# Substitutions in a nanobody against a Bacteroidota ATPase

The target was a predicted ABC-type ATPase from Bacteroidota.

Target sequence: MKPNLYVIAGPNGAGKSLFSATLVDTDFEVFDGDKYISRLQHQFPEIGSDVLNNRVNEIDFQEAKENAIHAQGNFAFETNFSSENPTFSVRQFKAAGYNVHLVFMGVDTLEECIQRVDIRVRSGGHKVTEGSIEYNFKHGYKNLYAYYAVFDTVTLYENSIAARDAQTVPQKLLFLKKTTVKVYHKELPSWAQKFLQVILPKSKKIS

Starting nanobody, numbered sequentially along the chain: QVQLQESGGGLVQPGGSLRLSCAASGTFSNFFTMGWYRQAPGKERELVASIILDITTMYAESVEGRFTISRDNVKNTLYLQMNSLKPEDTAMYYCRDAVTKSWGQGTQVTVSS

The two are predicted to dock like this:
Amino acid sequence: MKPNLYVIAGPNGAGKSLFSATLVDTDFEVFDGDKYISRLQHQFPEIGSDVLNNRVNEIDFQEAKENAIHAQGNFAFETNFSSENPTFSVRQFKAAGYNVHLVFMGVDTLEECIQRVDIRVRSGGHKVTEGSIEYNFKHGYKNLYAYYAVFDTVTLYENSIAARDAQTVPQKLLFLKKTTVKVYHKELPSWAQKFLQVILPKSKKIS
Amino acid sequence: QVQLQESGGGLVQPGGSLRLSCAASGTFSNFFTMGWYRQAPGKERELVASIILDITTMYAESVEGRFTISRDNVKNTLYLQMNSLKPEDTAMYYCRDAVTKSWGQGTQVTVSS
């Protein structure tokens, strides 16, 4: 039975941690790089954030992946998908015999992302600058469209309800496996309609 | 807010089968991660089976090969097919939505000769 990798991607405030938190009782090991860095920044406030970020990405994350692969254990990690780096992890896990799944959590607008991050920070969550939120928003969708095909499955969610209500849950929009696509919503947000356009030459729509 | 309602429990002889159902209503994530838990008298509630995005299933070692978790997204219903039941499977069975952390009220399964 092949182990599973979940890559939980999307812009800041989209609900990645909501999904990853649902894995707590399962046998999944979940790596949240932002949470790791935030903990280290609190413990070592004198060390620059770029130094801590590099250590987490190049040592802690790599070690966590290696341990999971050695054990053939189910693994998940969060990413803004703001660069192609997650695809290197995908290839690493595929080479180790894993089924690899992308879960992409989207939001309609940059303004909504900023508002949701502000609410989360007021509730004690991870702090992120508006410049970083904008960068991650733009590049996350760009990389979704560019690299979706490296995954065995792609599932798109949108958190269409304001994040001020912690009980709000994202809505499943679309599932892609190889050339088969299933659409769960009559009206897709523009970013998900664009995804559908990107995959159209390779897909057979069933809904 | 999601409401969960289990059914399908009962008394069955060893080697028998039951199918548990969990009807979900209200606002929910189209079953991100849901699971079946069980609690025998005097014991802690334990995970029996989980389903993640209708893609990944996992089972407690004690039930693997005998139990099957599945989901019907049209009916918003989670299932647990329990085959080759043993007296050790006697417990109150609960379904859970991990996103909202909601529990059902439970359904009793009793396996005895």

Every structure and binding effect described here was predicted by computation, not measured.

## Trial 1: L53I

L53I, in the binder's CDR2, was predicted to be neutral. Isoleucine lay against the same aromatic target residues as leucine, Y6, F19 and Y157, although binder V99 lost its contact with target T22. This patch seemed to accept either branching pattern in a hydrophobic side chain of this size. The starting design remained the parent sequence.

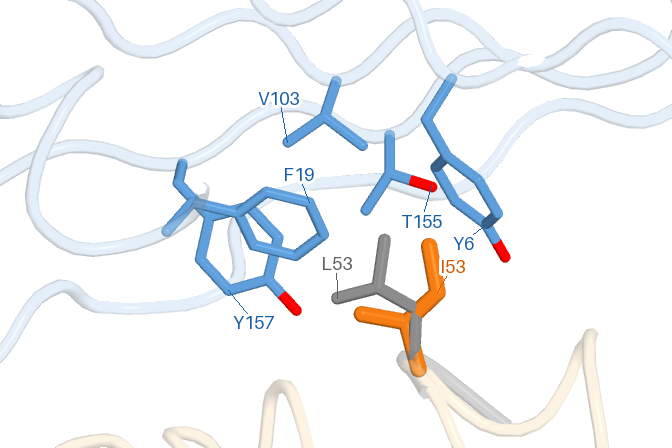
L53I beside target Y6, F19 and Y157, with the old side chain in gray, the new one in orange and target residues in blue. In every panel, a dashed line is a polar contact in that particular model; the text follows the consensus of the predictions, so the two can differ.

## Trial 2: S29F/M58N

Combining S29F in CDR1 with M58N in CDR2 gave a poorer predicted binder. S29 had only grazed target V169, and the larger phenylalanine found no lasting partner. N58 formed a hydrogen bond to target D27 but gave up methionine's contact with T26. Binder F32, L53 and V99 also lost touch with target M105, Y6 and V169, respectively. The lost packing may have outweighed the new bond, though neither substitution could be blamed alone.

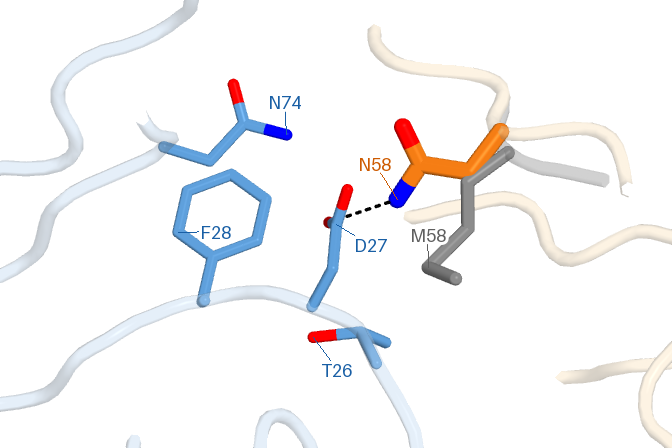
M58N with target T26, D27, F28 and N74.

## Trial 3: S29N/D54S

With S29N in CDR1 and D54S in CDR2, the modelled interface deteriorated sharply. The nanobody could no longer be placed reliably on the target. In the parent sequence, S29 was marginal, whereas D54 made a salt bridge with target K172. Uncharged serine cannot replace that pairing, a plausible cause that the double substitution did not isolate.

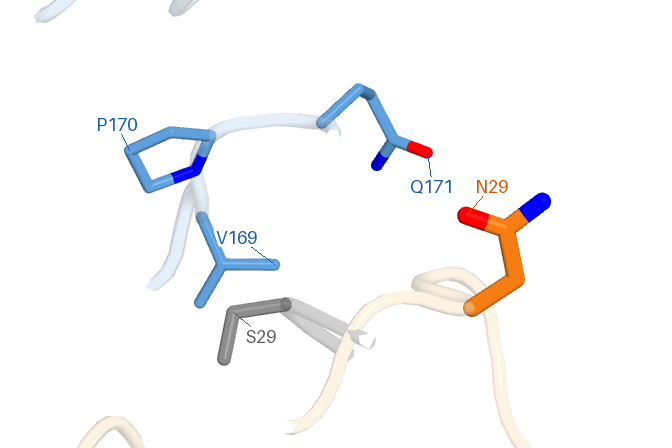
S29N laid onto the parent's pose, near target V169, P170 and Q171.

## Trial 4: F32R

The CDR1 substitution F32R was expected to reduce affinity. F32 had nestled among target F19, M105, Y157 and P170, while arginine made no persistent contact, probably because its charge suited this largely nonpolar surface poorly. Neighboring binder F31 picked up contacts with target L18, M105 and Y157, but the hydrogen bonds from binder T33 to target T22 and from binder Y37 to target D25 disappeared.

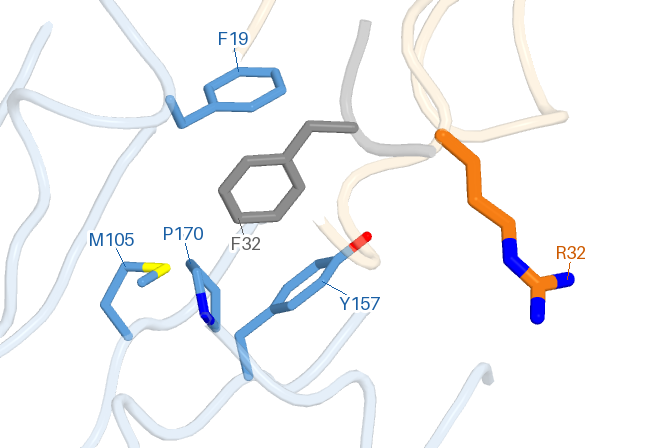
F32R among target F19, M105, Y157 and P170.

## Trial 5: S29M/F32H

S29M/F32H, both in CDR1, was predicted to be strongly deleterious. No dependable binding arrangement emerged. Histidine keeps a ring at position 32, but it is smaller and more polar than phenylalanine and may have been a poor partner for target F19 and M105. A contribution from methionine at position 29, near target V169, could not be excluded.

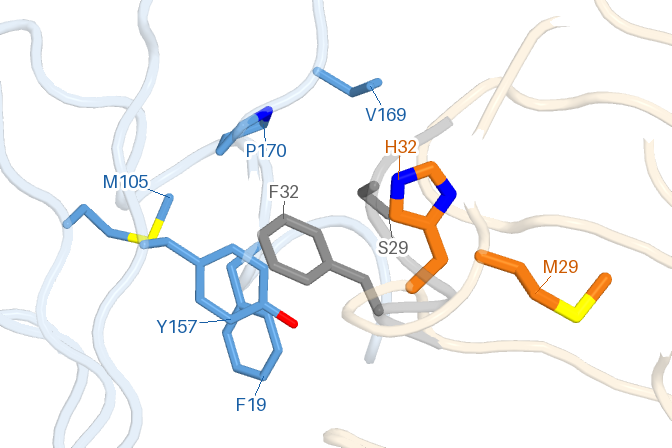
S29M/F32H superimposed on the parent's pose, with target F19, M105, Y157, V169 and P170.

## Trial 6: R96I

R96I, in CDR3, made the nanobody a poorer predicted binder. Arginine had formed a salt bridge with D25 in a target loop, and the shorter, uncharged isoleucine had no stable contact with the target. Hydrophobicity apparently offered little where the available partner was a carboxylate.

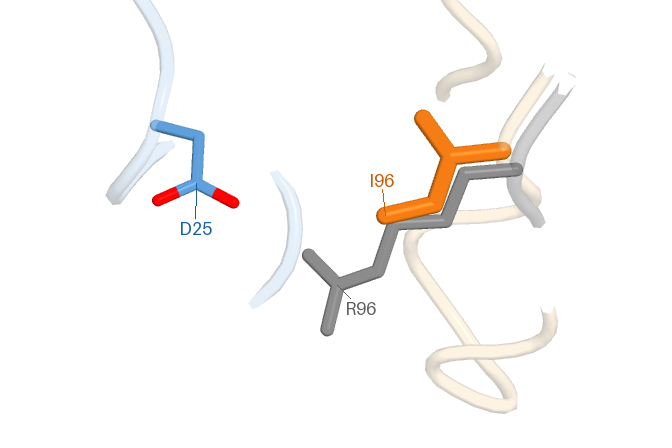
R96I and target D25.

## Trial 7: I55V

The modelled interface deteriorated with I55V in CDR2. Valine still touched H101 and F175 in the target's strands, just as isoleucine had, so the contacts did not explain the result. Being one carbon smaller, it may have filled the space less snugly.

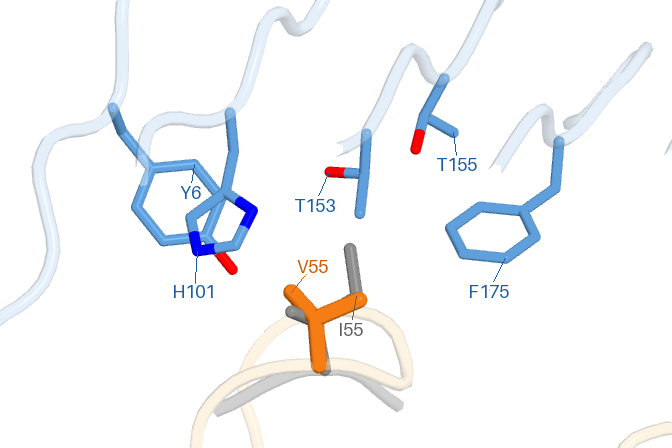
I55V beside target H101, T153, T155 and F175.

## Trial 8: F31Y/L53I

Pairing F31Y in CDR1 with L53I in CDR2 was predicted to be beneficial, and this variant became the parent sequence. F31 had lacked a consistent partner, while Y31 brushed target Y157. I53 retained leucine's contacts with target Y6, F19 and Y157 and added a backbone hydrogen bond to K172. Since L53I alone had been neutral, the gain probably depended on the tyrosine, either by itself or together with isoleucine.

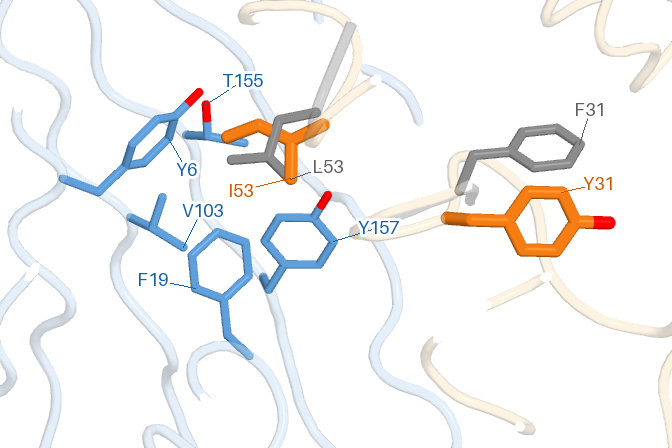
F31Y/L53I with target Y6, F19, V103, T155 and Y157.

## Trial 9: S50R

S50R, in CDR2, was expected to reduce affinity greatly. Serine had scarcely reached target T26. Arginine rested against that residue and hydrogen-bonded to the backbone of target D25, but binder R96 lost its salt bridge to D25, and binder I53 lost its backbone bond to target K172. A second bulky cation near D25 may have competed with R96 and shifted the fit, so that the new contacts cost more than they contributed.

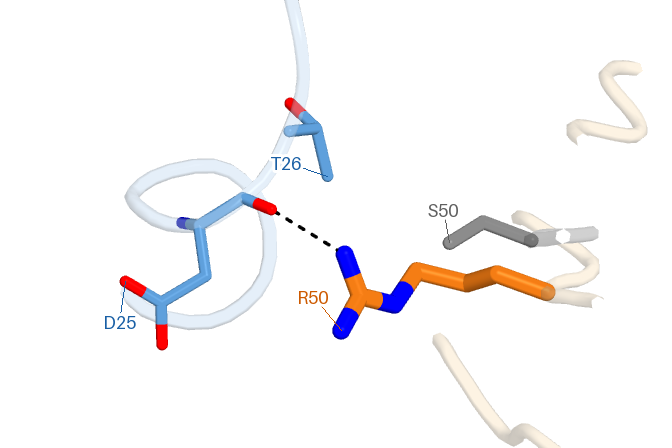
S50R next to target D25 and T26.

## Trial 10: T33K/T56K

Introducing T33K in CDR1 and T56K in CDR2 produced a far poorer predicted binder. Its position on the target was uncertain. Each threonine had combined close packing with a hydrogen bond, T33 to target T22 and T56 to target Y6. Long, charged lysines probably could not reproduce that short-range geometry, although either one might have caused most of the damage.

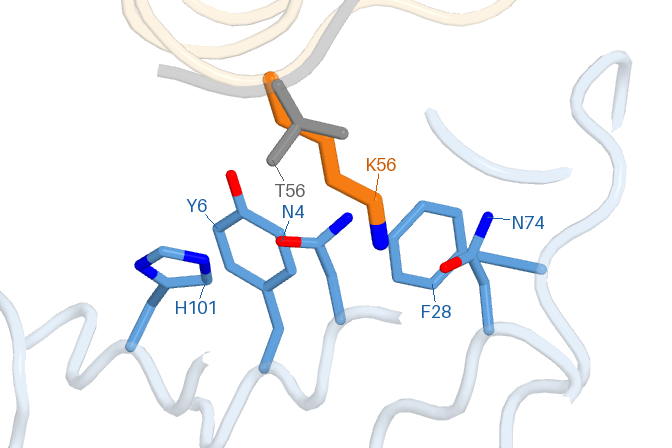
T56K laid onto the parent's pose, among target N4, Y6, F28, N74 and H101.

## Trial 11: M58L

With M58L in CDR2, the modelled interface improved, and the substitution was carried forward. Methionine had lain along target T26 and D27. Leucine kept T26 and exchanged the acidic D27 for the aromatic target F28, which binder T56 no longer touched. A compact hydrophobic side chain meeting a phenyl ring was plausibly the better match for this target loop.

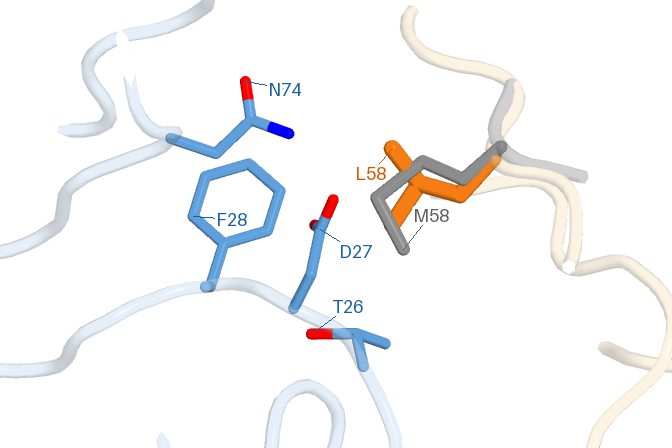
M58L beside target T26, D27, F28 and N74.

## Trial 12: I55N

The CDR2 substitution I55N was predicted to be highly deleterious. It left no trustworthy model of the complex. Asparagine is not far from isoleucine in size, but it puts a polar amide where a hydrocarbon had met target H101 and F175. Together with the milder loss from valine, this suggested that position 55 needed both nonpolar character and sufficient bulk.

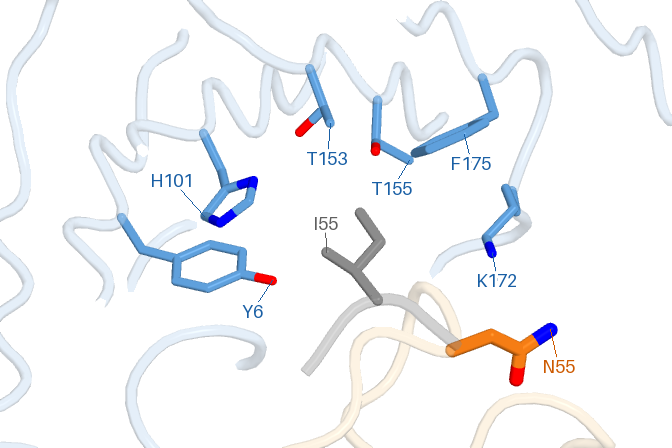
I55N with target Y6, H101, K172 and F175.

## Trial 13: Y31F/I52A

The CDR1 reversion Y31F, combined with I52A in CDR2, made the modelled interface deteriorate severely. The variant had no convincing placement. In the current parent sequence, Y31 touched target K172 and Y184 and hydrogen-bonded through its backbone to Y157, while I52 sat among target Y6, F19, L23 and F28. Alanine would probably leave that hydrophobic cluster underfilled, but its effect could not be separated from removal of the tyrosine hydroxyl.

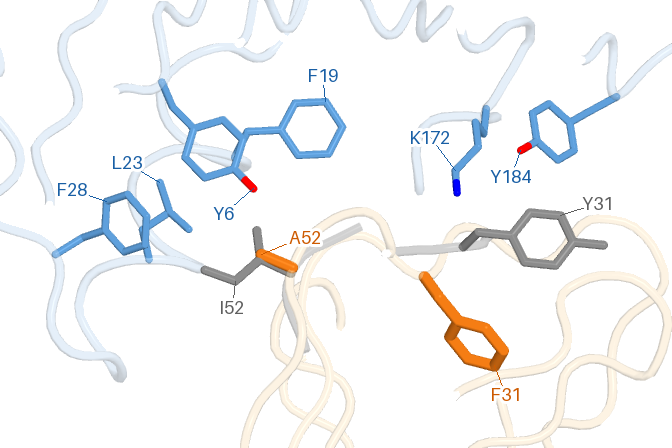
Y31F/I52A with target Y6, F19, L23, F28, K172 and Y184.

## Trial 14: T33S/V99I

T33S in CDR1 plus V99I in CDR3 was expected to leave affinity about the same, and the parent sequence was retained. Serine stayed against target T22 but lost threonine's hydrogen bond. V99 had only skimmed target T22 and V169, whereas isoleucine settled against L18 and P170. A loss at one position may have offset a gain at the other, or both changes may have mattered little.

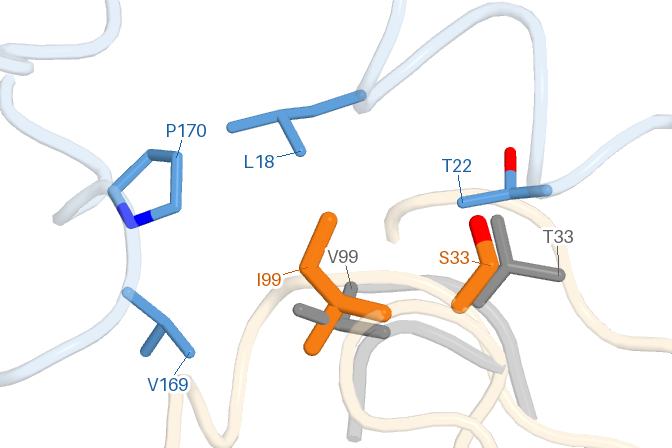
T33S/V99I near target L18, T22, V169 and P170.

## Trial 15: L58F

The variant carrying L58F in CDR2 was a much poorer predicted binder. Phenylalanine met target D27 instead of T26 and F28. Binder I52 and T56 took up contacts with those residues, respectively, but binder I53 lost its packing with target Y6 and Y157 and its backbone bond to K172. The rigid ring seemed too bulky for this spot, disturbing other parts of CDR2.

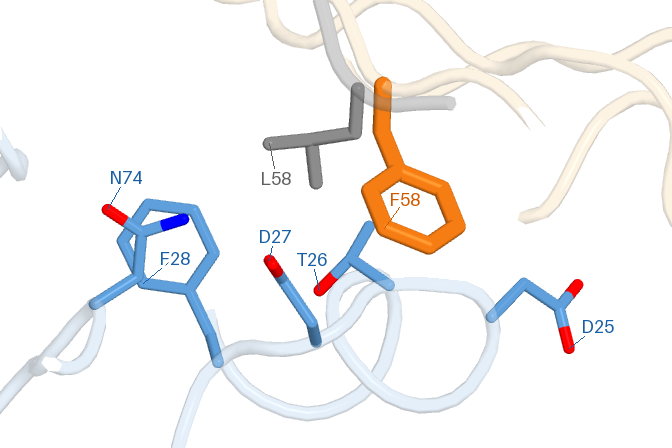
L58F alongside target D25, T26, D27 and F28.

## Trial 16: V99Y

V99Y, in CDR3, was expected to enhance affinity and joined the parent sequence. Where valine had made only glancing contact, tyrosine lay against L18 and T22 on a target helix and V169 and P170 in a target loop. Its longer, broader side chain apparently spanned a gap that valine could not fill.

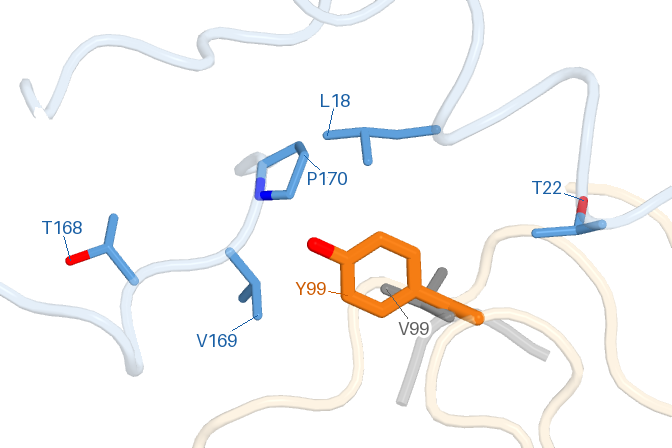
V99Y among target L18, T22, T168, V169 and P170.

## Trial 17: F32L

F32L, in CDR1, was predicted to be deleterious. In this parent sequence, F32 contacted target L18, F19, T22, M105, Y157 and P170. Leucine held only F19, Y157 and P170, and binder I52 lost its contact with target F19. Hydrophobicity alone therefore seemed insufficient here without the reach and flat face of the phenyl ring.

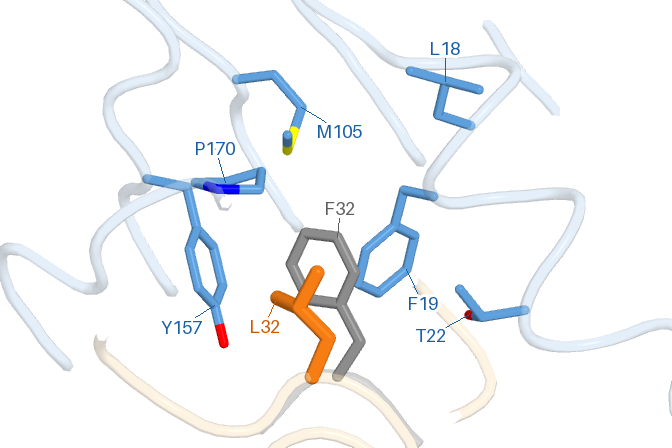
F32L with target L18, F19, T22, M105, Y157 and P170.

## Trial 18: F32W

With F32W in CDR1, the modelled interface deteriorated. Tryptophan kept phenylalanine's partners except target M105. Binder S29 gained a hydrogen bond to the backbone of target P170, and binder Y31 engaged target Y157 and K172. However, binder T33 lost its hydrogen bond to target T22, I53 its contact with target Y6, and D54 its salt bridge with target K172. The larger ring probably fitted only by displacing its neighbors.

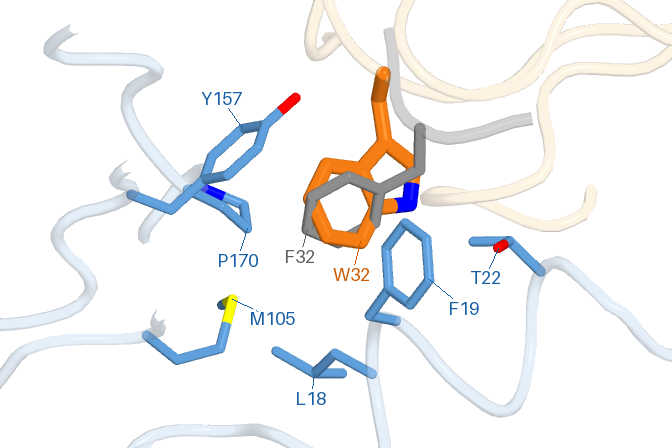
F32W among target L18, F19, T22, M105, Y157 and P170.

## The resulting design: F31Y/L53I/M58L/V99Y

The best design came from trial 16 and carried F31Y/L53I/M58L/V99Y. It was a far better predicted binder than the starting nanobody, with a confidently modelled interface.

Final sequence: QVQLQESGGGLVQPGGSLRLSCAASGTFSNYFTMGWYRQAPGKERELVASIIIDITTLYAESVEGRFTISRDNVKNTLYLQMNSLKPEDTAMYYCRDAYTKSWGQGTQVTVSS

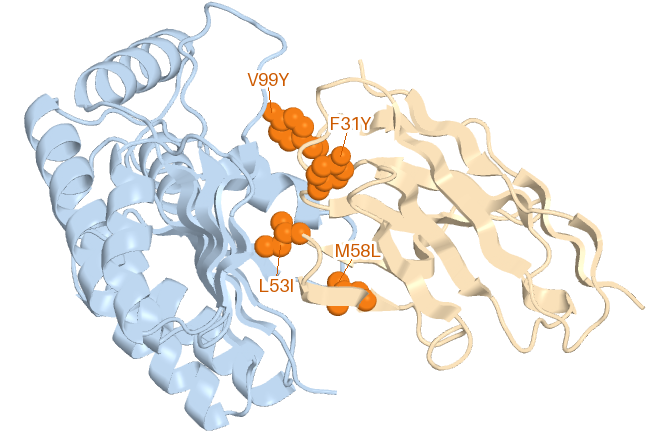
The whole final complex, with the target in pale blue, the binder in pale orange and the side chains that differ from the start as orange spheres.

## What this target wants from a binder

The predictions favored a closely fitted hydrophobic center, with binder F32, I52 and I53 covering the surface around target Y6, F19 and Y157. Phenylalanine outperformed arginine, leucine and tryptophan at position 32. Around that center, they favored isoleucine at 55 against target H101 and F175, leucine at 58 against target T26 and F28, and tyrosine at 99 reaching from target L18 to P170. Binder Y31 was favored in combination with I53.

The preferred models also kept their polar anchors. Binder D54 and R96 paired with the opposite charges of target K172 and D25, while the hydroxyl-bearing binder residues T33, Y37 and T56 hydrogen-bonded to target T22, D25 and Y6, respectively. Of these, only R96 was substituted on its own.

The predictions argued against a smaller or polar residue at binder position 55, phenylalanine at 58, arginine at 50 and loss of the charge at 96. Less directly, paired substitutions cautioned against shrinking I52, neutralizing D54 or placing lysines at 33 and 56. Overall, they favored added contacts that left the existing salt bridges and central packing intact.